# Substitutions in a nanobody against a thioredoxin domain-containing protein

The surface this nanobody covers is a short helix and its neighboring loops, drawn from the beginning, middle and end of the target chain. The target is a thioredoxin domain-containing protein from Pseudomonadota. All structures and binding effects here are computed, and none has been tested experimentally.

Target: MVRMNTPEASLGFKAPPFSIEFGGSMYSLSSVAGPSGTLVMFICNHCPYVKQIVRQLSKDVKLMQERGIGVVAVMPNDVSSYPEDSPEKMADFAQEYGFSFPYIYDADQRIAASYGAVCTPDFFGFDRNLELQYRGQFIDLASGTHDLLDAMLEIAGGRKVSRKQKPSIGCSIKWK

Starting nanobody: EVQLVESGGGLVQAGGSLRLSCVASGIIVSESMMAWYRQPPGNERDWVATIVEDHTFYADSVKGRFTVSRDNAKNTLYLQMNSLEPEDTATYYCWDYQNAIWGQGTLVTVSS

Folding the sequences together gives this model.
């Protein structure tokens, strides 16, 4: 497992579209997008950096959704190398932590590749025009500030993200 | 300073081939996650292909026809485009995810 930091946010980057069938349902960028903004996040079940935050992440996402943010989580890893990330285990993980958002398997890894995701967790916060306004950490451990939540609430209010965006730290994506 | 310079665009008939180049300075192409995007006239930029480590990924509209590759000695990213269609007409951009940098673009026009 390789530790990795996310790069600086490319503000204005347009969210790549996707369309994928998972668990008998169709998911697309347009179907998950929200009227006030959209969060696309790359997570997995096995990564300790995801496990460390997932309870609070589930709570914070509900606050984002109340403000009209659409949310999707994408599992990008090669499951042959990491069976703990299998679709069955994804369903268990989502249930355990009470996910209020879809958690989908990027089986051919094209969602991760088109977004330029590098690790789990990797957070992409888009405004109502699907332009990237936030890419950074979930929480600032030093201050206790919920950087992602604060950024997404600013986006939901139609504002620019006001704070410096610090990297997310996670486990490198396992490409196949 | 990071710079990406695309070249190799031009006018080509449908069914033809073209190879685009993206010469990079300030980054090491072999160590970078990089992509090709294209912007058709009057439209938004669309993702075309990504290369990361030894893995390549393609949009459905180009899969089987386009190939992304690198030349480490020349610090250059390539896009080989075969079986070109009029719908491939666009300005093609090279993109470096790490530094969030676009090149200037190179225009490809595919005539029927």
């Amino acid at each position: 497992m390789v530790r990795m930091n996310t790069p600086e946010a490319s503000l204005g980057f347009k969210a790549p579209p996707f369309s994928i069938e998972f668990g008998g349902s169709m998911y697309s960028l347009s179907s998950v997008a929200g009227p006030s903004g959209t969060l696309v996040m790359f997570i997995c079940n096995h990564c300790p950096y995801v496990k460390q935050i997932v309870r609070q992440l589930s709570k914070d996402v509900k606050l984002m959704q109340e403000r009209g943010i659409g949310v999707v989580a994408v599992m990008p890893n090669d499951v042959s190398s990491y069976p703990e990330d299998s679709p069955e285990k994804m369903a268990d993980f989502a249930q355990e932590y009470g996910f209020s958002f879809p958690y989908i398997y990027d089986a051919d890894q094209r969602i991760a590749a088109s977004y330029g995701a590098v690790c789990t967790p990797d957070f992409f916060g888009f405004d109502r025009n699907l332009e990237l306004q936030y890419r950074g950490q979930f929480i600032d451990l030093a201050s206790g500030t919920h950087d992602l939540l604060d950024a997404m609430l600013e986006i939901a209010g139609g504002r620019k993200v006001s704070r410096k965006q610090k990297p997310s730290i996670g486990c490198s994506i396992k490409w196949k | 300073e990071v710079q990406l310079v695309e070249s190799g665009g031009g006018l080509v008939q449908a069914g033809g081939s073209l190879r685009l180049s993206c010469v990079a300075s300030g980054i090491i192409v072999s160590e970078s996650m990089m992509a090709w995007y294209r912007q058709p006239p009057g439209n938004e930029r669309d993702w075309v292909a990504t290369i990361v480590e030894d893995h390549t990924f393609y949009a459905d509209s180009v899969k089987g026809r386009f190939t992304v590759s690198r030349d480490n000695a020349k610090n250059t990213l390539y896009l080989q485009m075969n079986s070109l269609e009029p719908e491939d007409t666009a300005t093609y951009y090279c993109w470096d995810y790490q530094n969030a940098i676009w090149g200037q673009g190179t225009l490809v026009t595919v005539s029927s």

Numbering is sequential along each chain, without an antibody numbering scheme. Each variant is built from and compared with the reference, the best design so far, which is initially the starting nanobody.

## Q98D

The binder's Q98, in CDR3, grazes target P7 and E8. What does a shorter, acidic side chain do here?

Prediction: Affinity is essentially unchanged, and the reference stays. D98 only brushes P7, suggesting that this position contributes little.

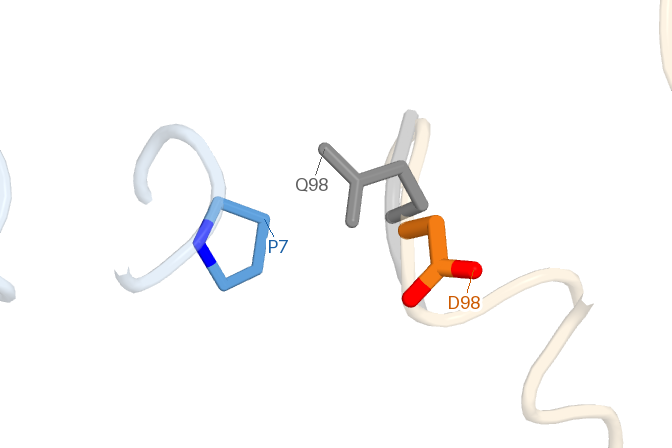
Q98D near target P7, with the old side chain gray, the new one orange and target residues blue. Throughout, dashed lines are the polar contacts of just the one model drawn; only those that persist from model to model count as bonds in the text.

## E53Q/A59P

In the binder's CDR2, E53 lightly touches target W175, and A59 lightly touches R110. What follows from removing the charge and adding a proline?

Prediction: The variant is expected to bind about as well as the reference, which stays. Both glancing contacts persist, and glutamine keeps glutamate's size and polarity.

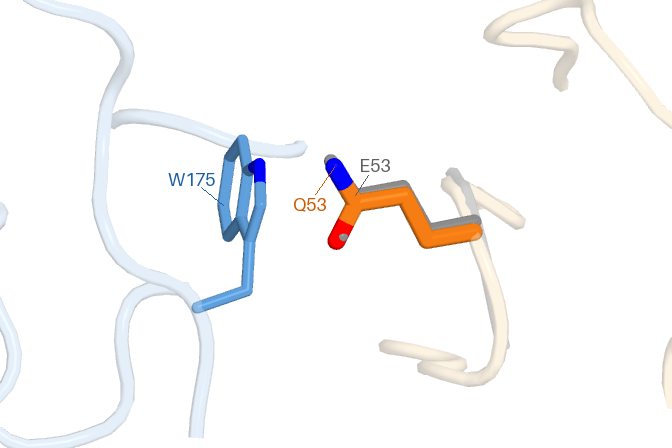
E53Q beside target W175.

## M33P/N99S

Binder M33, in CDR1, rests against target A113, G116 and W175, while N99 in CDR3 has no lasting contact. How do proline and serine compare?

Prediction: The pair is computed to be highly unfavorable, with no reliable binding pose. Proline may lack methionine's reach or distort the backbone, though N99S could also contribute.

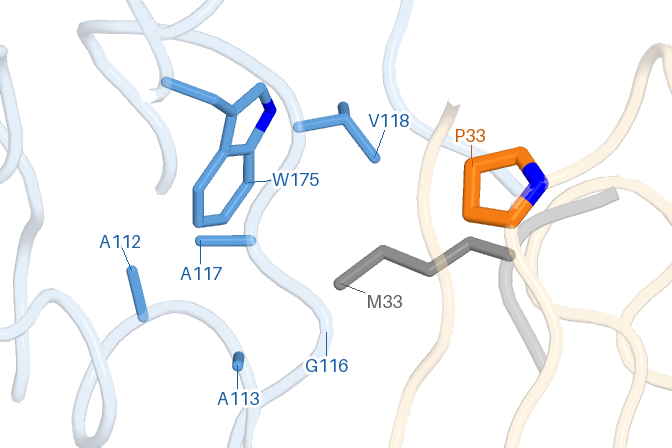
M33P with target A113, G116, V118 and W175.

## M33R

Can arginine, long like methionine but charged, take over binder M33's packing against target A113, G116 and W175?

Prediction: Affinity is expected to fall sharply. R33 lies against target V118 instead, and binder W47 loses its contact with A113. The largely nonpolar patch probably offers little to compensate a charge.

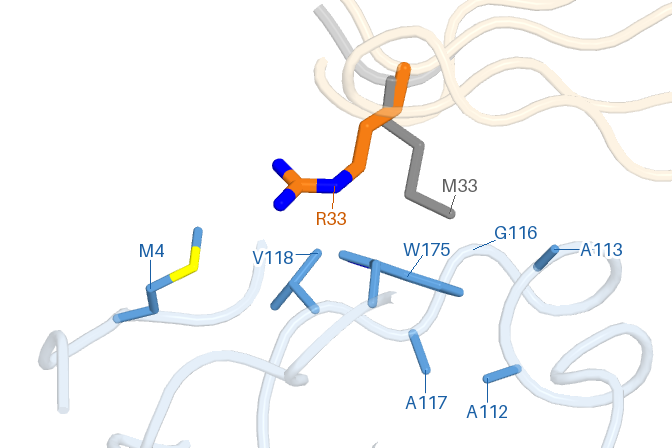
M33R with target A113, G116, V118 and W175.

## T50I/A59K/Y97G

Binder T50, in CDR2, contacts target A113 and hydrogen-bonds to its backbone; A59 skims R110. Y97, in CDR3, lies against F13, Y115 and G116 and hydrogen-bonds to the backbone of A113 and S114. What happens when all three change?

Prediction: This is expected to be a much weaker binder, and its placement is uncertain. Isoleucine and glycine cannot make those side-chain hydrogen bonds, and lysine adds positive charge near R110. Any of these could matter.

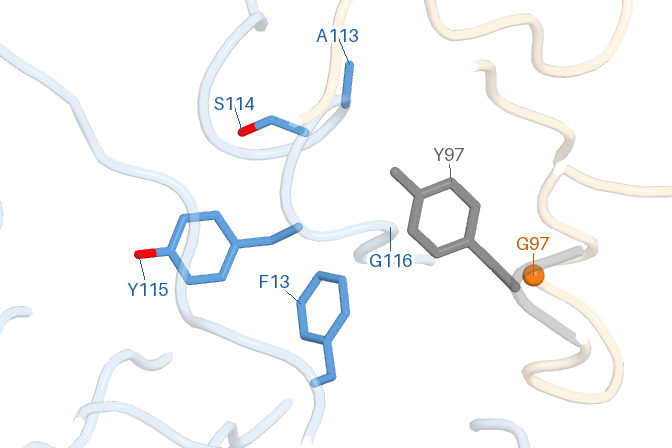
Y97G overlaid on the reference pose, with target F13 and A113 to G116.

## A100L

The binder's small A100, in CDR3, sits against target S10. What is the effect of a larger hydrophobic group?

Prediction: Computed affinity decreases. L100 reaches target E8 and A9 as well as S10, so more contact does not help here. Leucine may be a poor match for this rather polar loop.

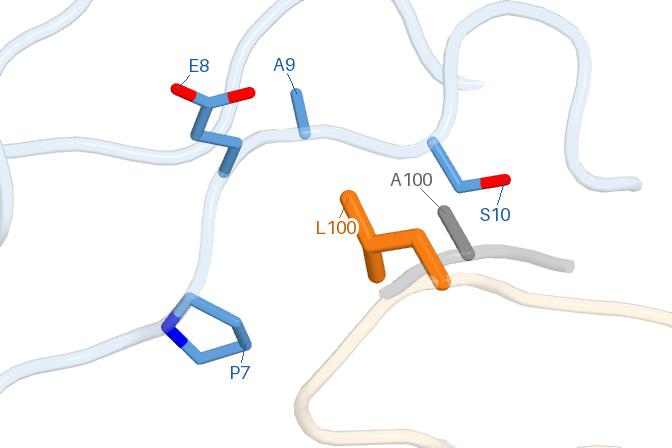
A100L beside target P7 to S10.

## E53M

Binder E53 makes only marginal contact with target W175. How does a nonpolar methionine fare in its place?

Prediction: The substitution is computed to be strongly unfavorable. M53 has no persistent target contact, but losing so slight a touch hardly explains the drop. Since glutamine is tolerated, polarity may matter more than charge.

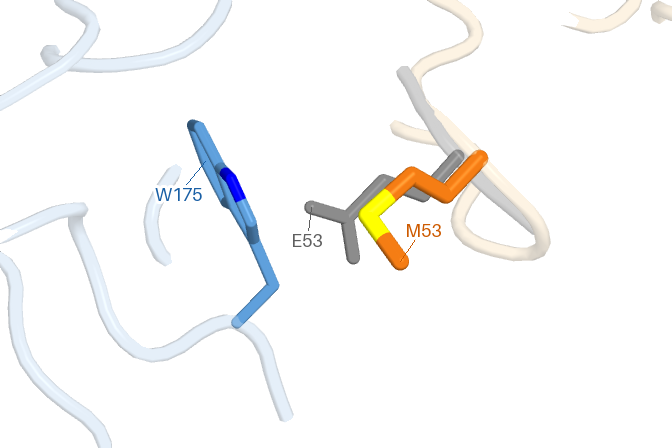
E53M with target W175.

## T50Y/F57S/Y97S

Binder T50 and Y97 hydrogen-bond to the target backbone around A113, and F57 in CDR2 lies across Q109, R110, A113 and W175. What comes of adding a ring at 50 and removing those at 57 and 97?

Prediction: Modeled affinity decreases steeply, and no dependable pose emerges. Crowding at 50 and lost packing at the serines are plausible causes, which this variant cannot separate.

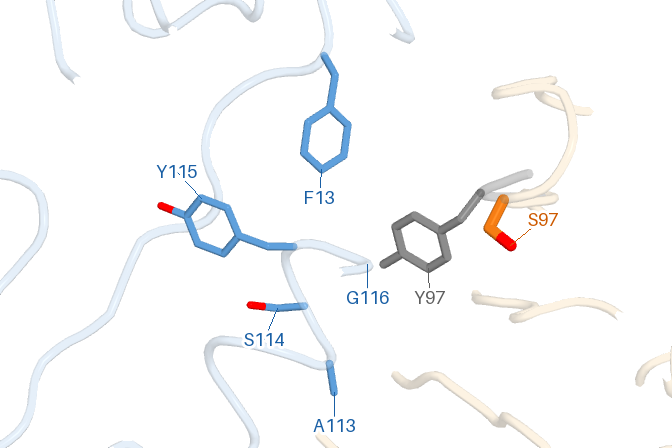
Y97S overlaid on the reference pose, with target F13 and A113 to G116.

## F57N

What if binder F57 alone changes, putting a small amide where its ring meets target Q109, R110, A113 and W175?

Prediction: A far weaker binder is expected, with no well-defined position on the target. The ring probably supplies a broad nonpolar surface between the helix and W175 that asparagine cannot replace.

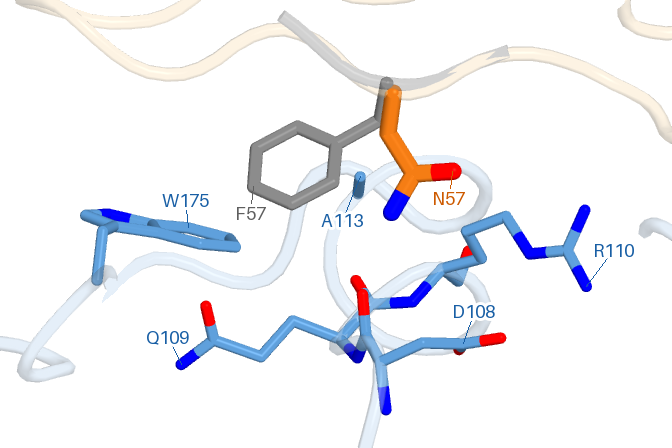
F57N overlaid on the reference pose, with target Q109, R110, A113 and W175.

## S32N/M33T/Q98L

Binder S32, in CDR1, has no regular target contact, M33 meets A113, G116 and W175, and Q98 grazes P7 and E8. How does this combination compare?

Prediction: It is computed to be very unfavorable, and the docking is unresolved. Threonine may be too short to fill methionine's place, although the other substitutions may share responsibility.

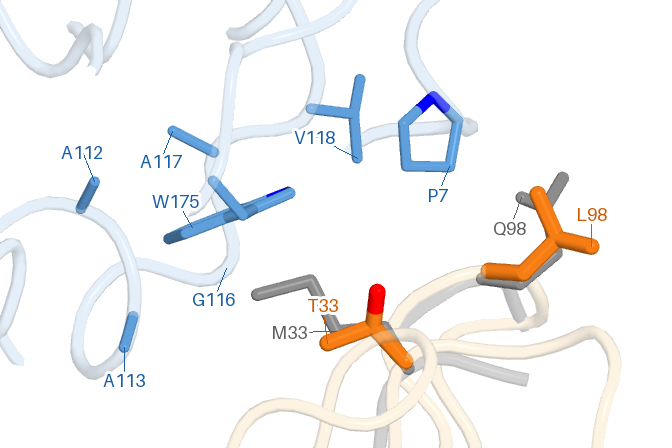
M33T and Q98L with target P7, A113, G116 and W175.

## M33R/A100L

Binder M33 contacts target A113, G116 and W175, and A100 contacts S10. What do arginine and leucine do together?

Prediction: Estimated affinity drops greatly, and the complex cannot be modeled with confidence. Each substitution is unfavorable alone, and neither appears to offset the other. The starting nanobody remains the reference.

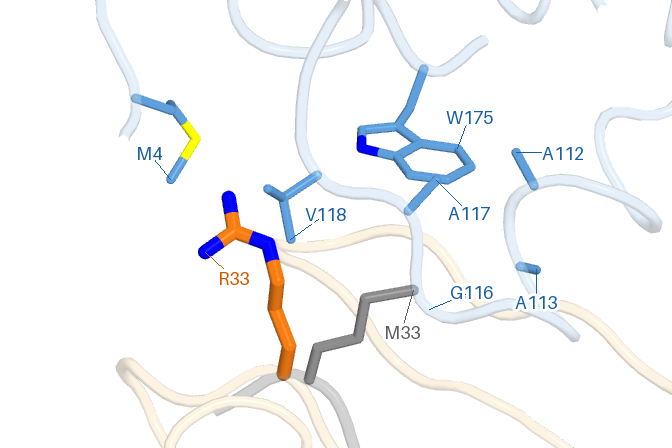
M33R with target A113, G116, V118 and W175.

## H55K

Binder H55, in CDR2, lies against target W175 and K176 and hydrogen-bonds to the K176 backbone. What does a flexible, positive lysine do here?

Prediction: Affinity is expected to increase, and H55K enters the reference. K55 retains only the packing against K176, and the salt bridge from binder E44 to target K14 disappears. These contacts do not explain the gain, though lysine might suit the carboxylate that ends the modeled target chain.

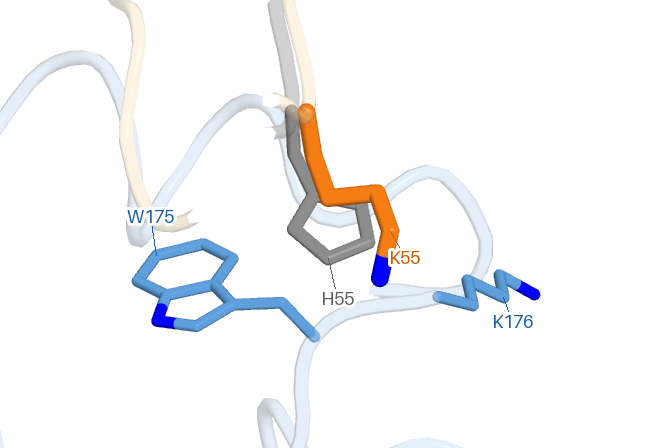
H55K beside target W175 and K176.

## Y97N/N99R

In the new reference, binder Y97 hydrogen-bonds to the backbone of target A113 and S114 and contacts Y115 and G116. N99 has no stable contact. What do asparagine and arginine bring?

Prediction: The pair is computed to be favorable and is carried forward. N97 rests on G116 and hydrogen-bonds to its backbone, while R99 makes no lasting contact. Binder framework residue W102 now meets target F13. A compact amide may suit this exposed backbone, but neither substitution can be credited alone.

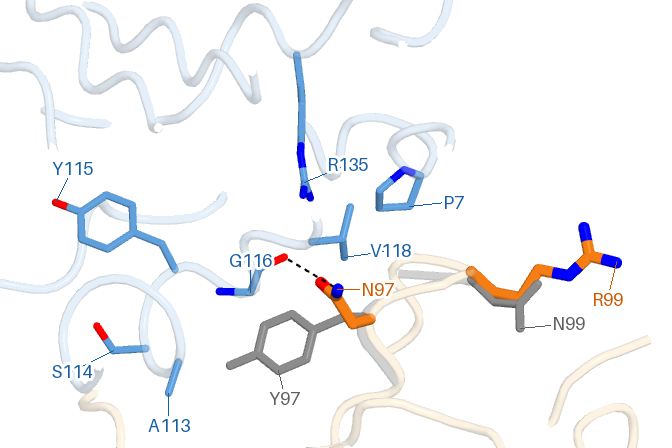
Y97N and N99R with target P7, A113 to G116, V118 and R135.

## V29I/T50S/W95L

Binder V29, in CDR1, has no steady contact, T50 touches target A113 and hydrogen-bonds to its backbone, and W95 in CDR3 leans on S10. What results from enlarging the first and shrinking the others?

Prediction: A stronger binder is expected, and all three join the reference. S50 only skims A113, and neither I29 nor L95 holds a target contact. Binder K55 now packs against W175, W102 hydrogen-bonds to S10, and A100 moves from S10 to P7, while N97 loses its hydrogen bond. Smaller side chains may let the interface settle differently, though individual contributions are unknown.

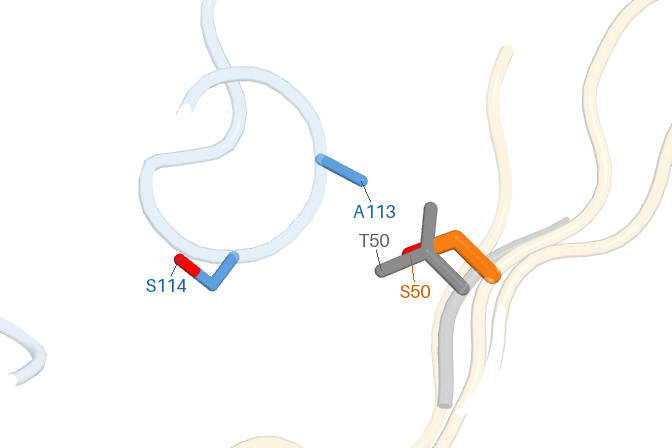
T50S beside target A113 and S114.

## K55Y/F57N

Binder K55 now contacts target W175 and K176 and hydrogen-bonds to the W175 backbone, while F57 covers Q109, A113 and W175. Can the aromatic ring move from 57 to 55?

Prediction: Modeled affinity decreases greatly, with no trustworthy pose, so the reference stays. F57N is already damaging alone in the starting design, and tyrosine apparently cannot compensate. The effect of K55Y itself remains unclear.

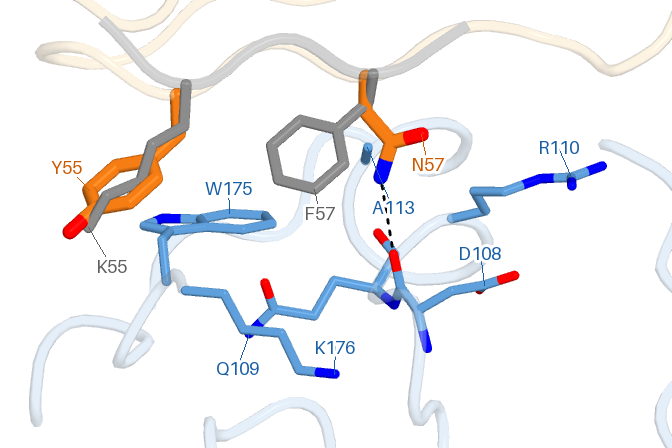
K55Y and F57N with target Q109, R110, A113, W175 and K176.

## N97W

Binder N97 rests against target G116. What happens with a bulky tryptophan there?

Prediction: The variant is expected to be a much weaker binder and is not kept. W97 spreads over A113, G116 and W175, and binder S50 gains a hydrogen bond to the A113 backbone. However, K55 loses its hydrogen bond to W175, and binder E44 approaches the like-charged target E131. The indole may shift the binder into a poorer fit.

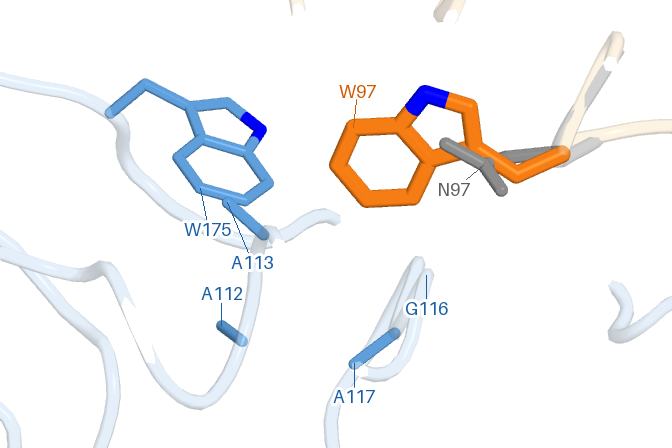
N97W with target A113, G116 and W175.

## What this target asks of a binder

The best design carries V29I/T50S/H55K/W95L/Y97N/N99R. Its predicted affinity is far higher than the starting nanobody's, and its interface is modeled with confidence.

Final nanobody: EVQLVESGGGLVQAGGSLRLSCVASGIIISESMMAWYRQPPGNERDWVASIVEDKTFYADSVKGRFTVSRDNAKNTLYLQMNSLEPEDTATYYCLDNQRAIWGQGTLVTVSS

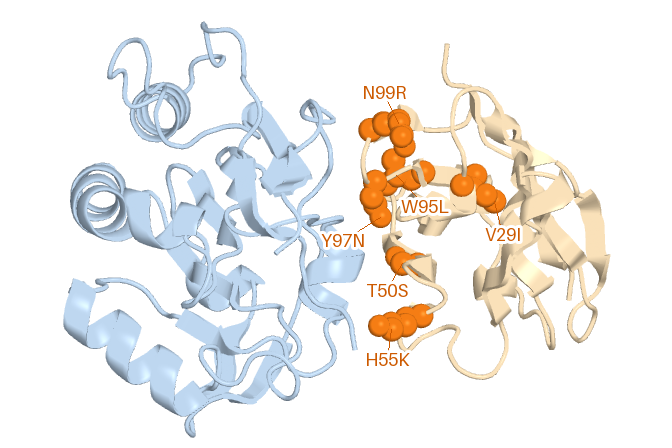
The final complex, with the target pale blue, the binder pale orange and substituted side chains as orange spheres.

The predictions favor nonpolar cover over target A113 and W175, supplied by the binder's flexible M33 and aromatic F57, with V52 and W47 alongside. Every variant altering 33 or 57 is computed to bind much more weakly.

Around this center, binder Y37 hydrogen-bonds to the S114 backbone, Y58 uses its backbone to hydrogen-bond to R110, D60 forms a salt bridge with R110, and W102 engages S10 and F13. These positions are never varied, so their importance is inferred from contacts alone.

Elsewhere on the binder, the models favor lysine at 55, a polar residue at 53 and alanine over leucine at 100. Serine at 50, leucine at 95 and asparagine at 97 are supported only in combinations. The predictions argue against arginine at 33, methionine at 53, a small polar residue at 57 and tryptophan at 97, and against adding bulk merely to touch more of the target.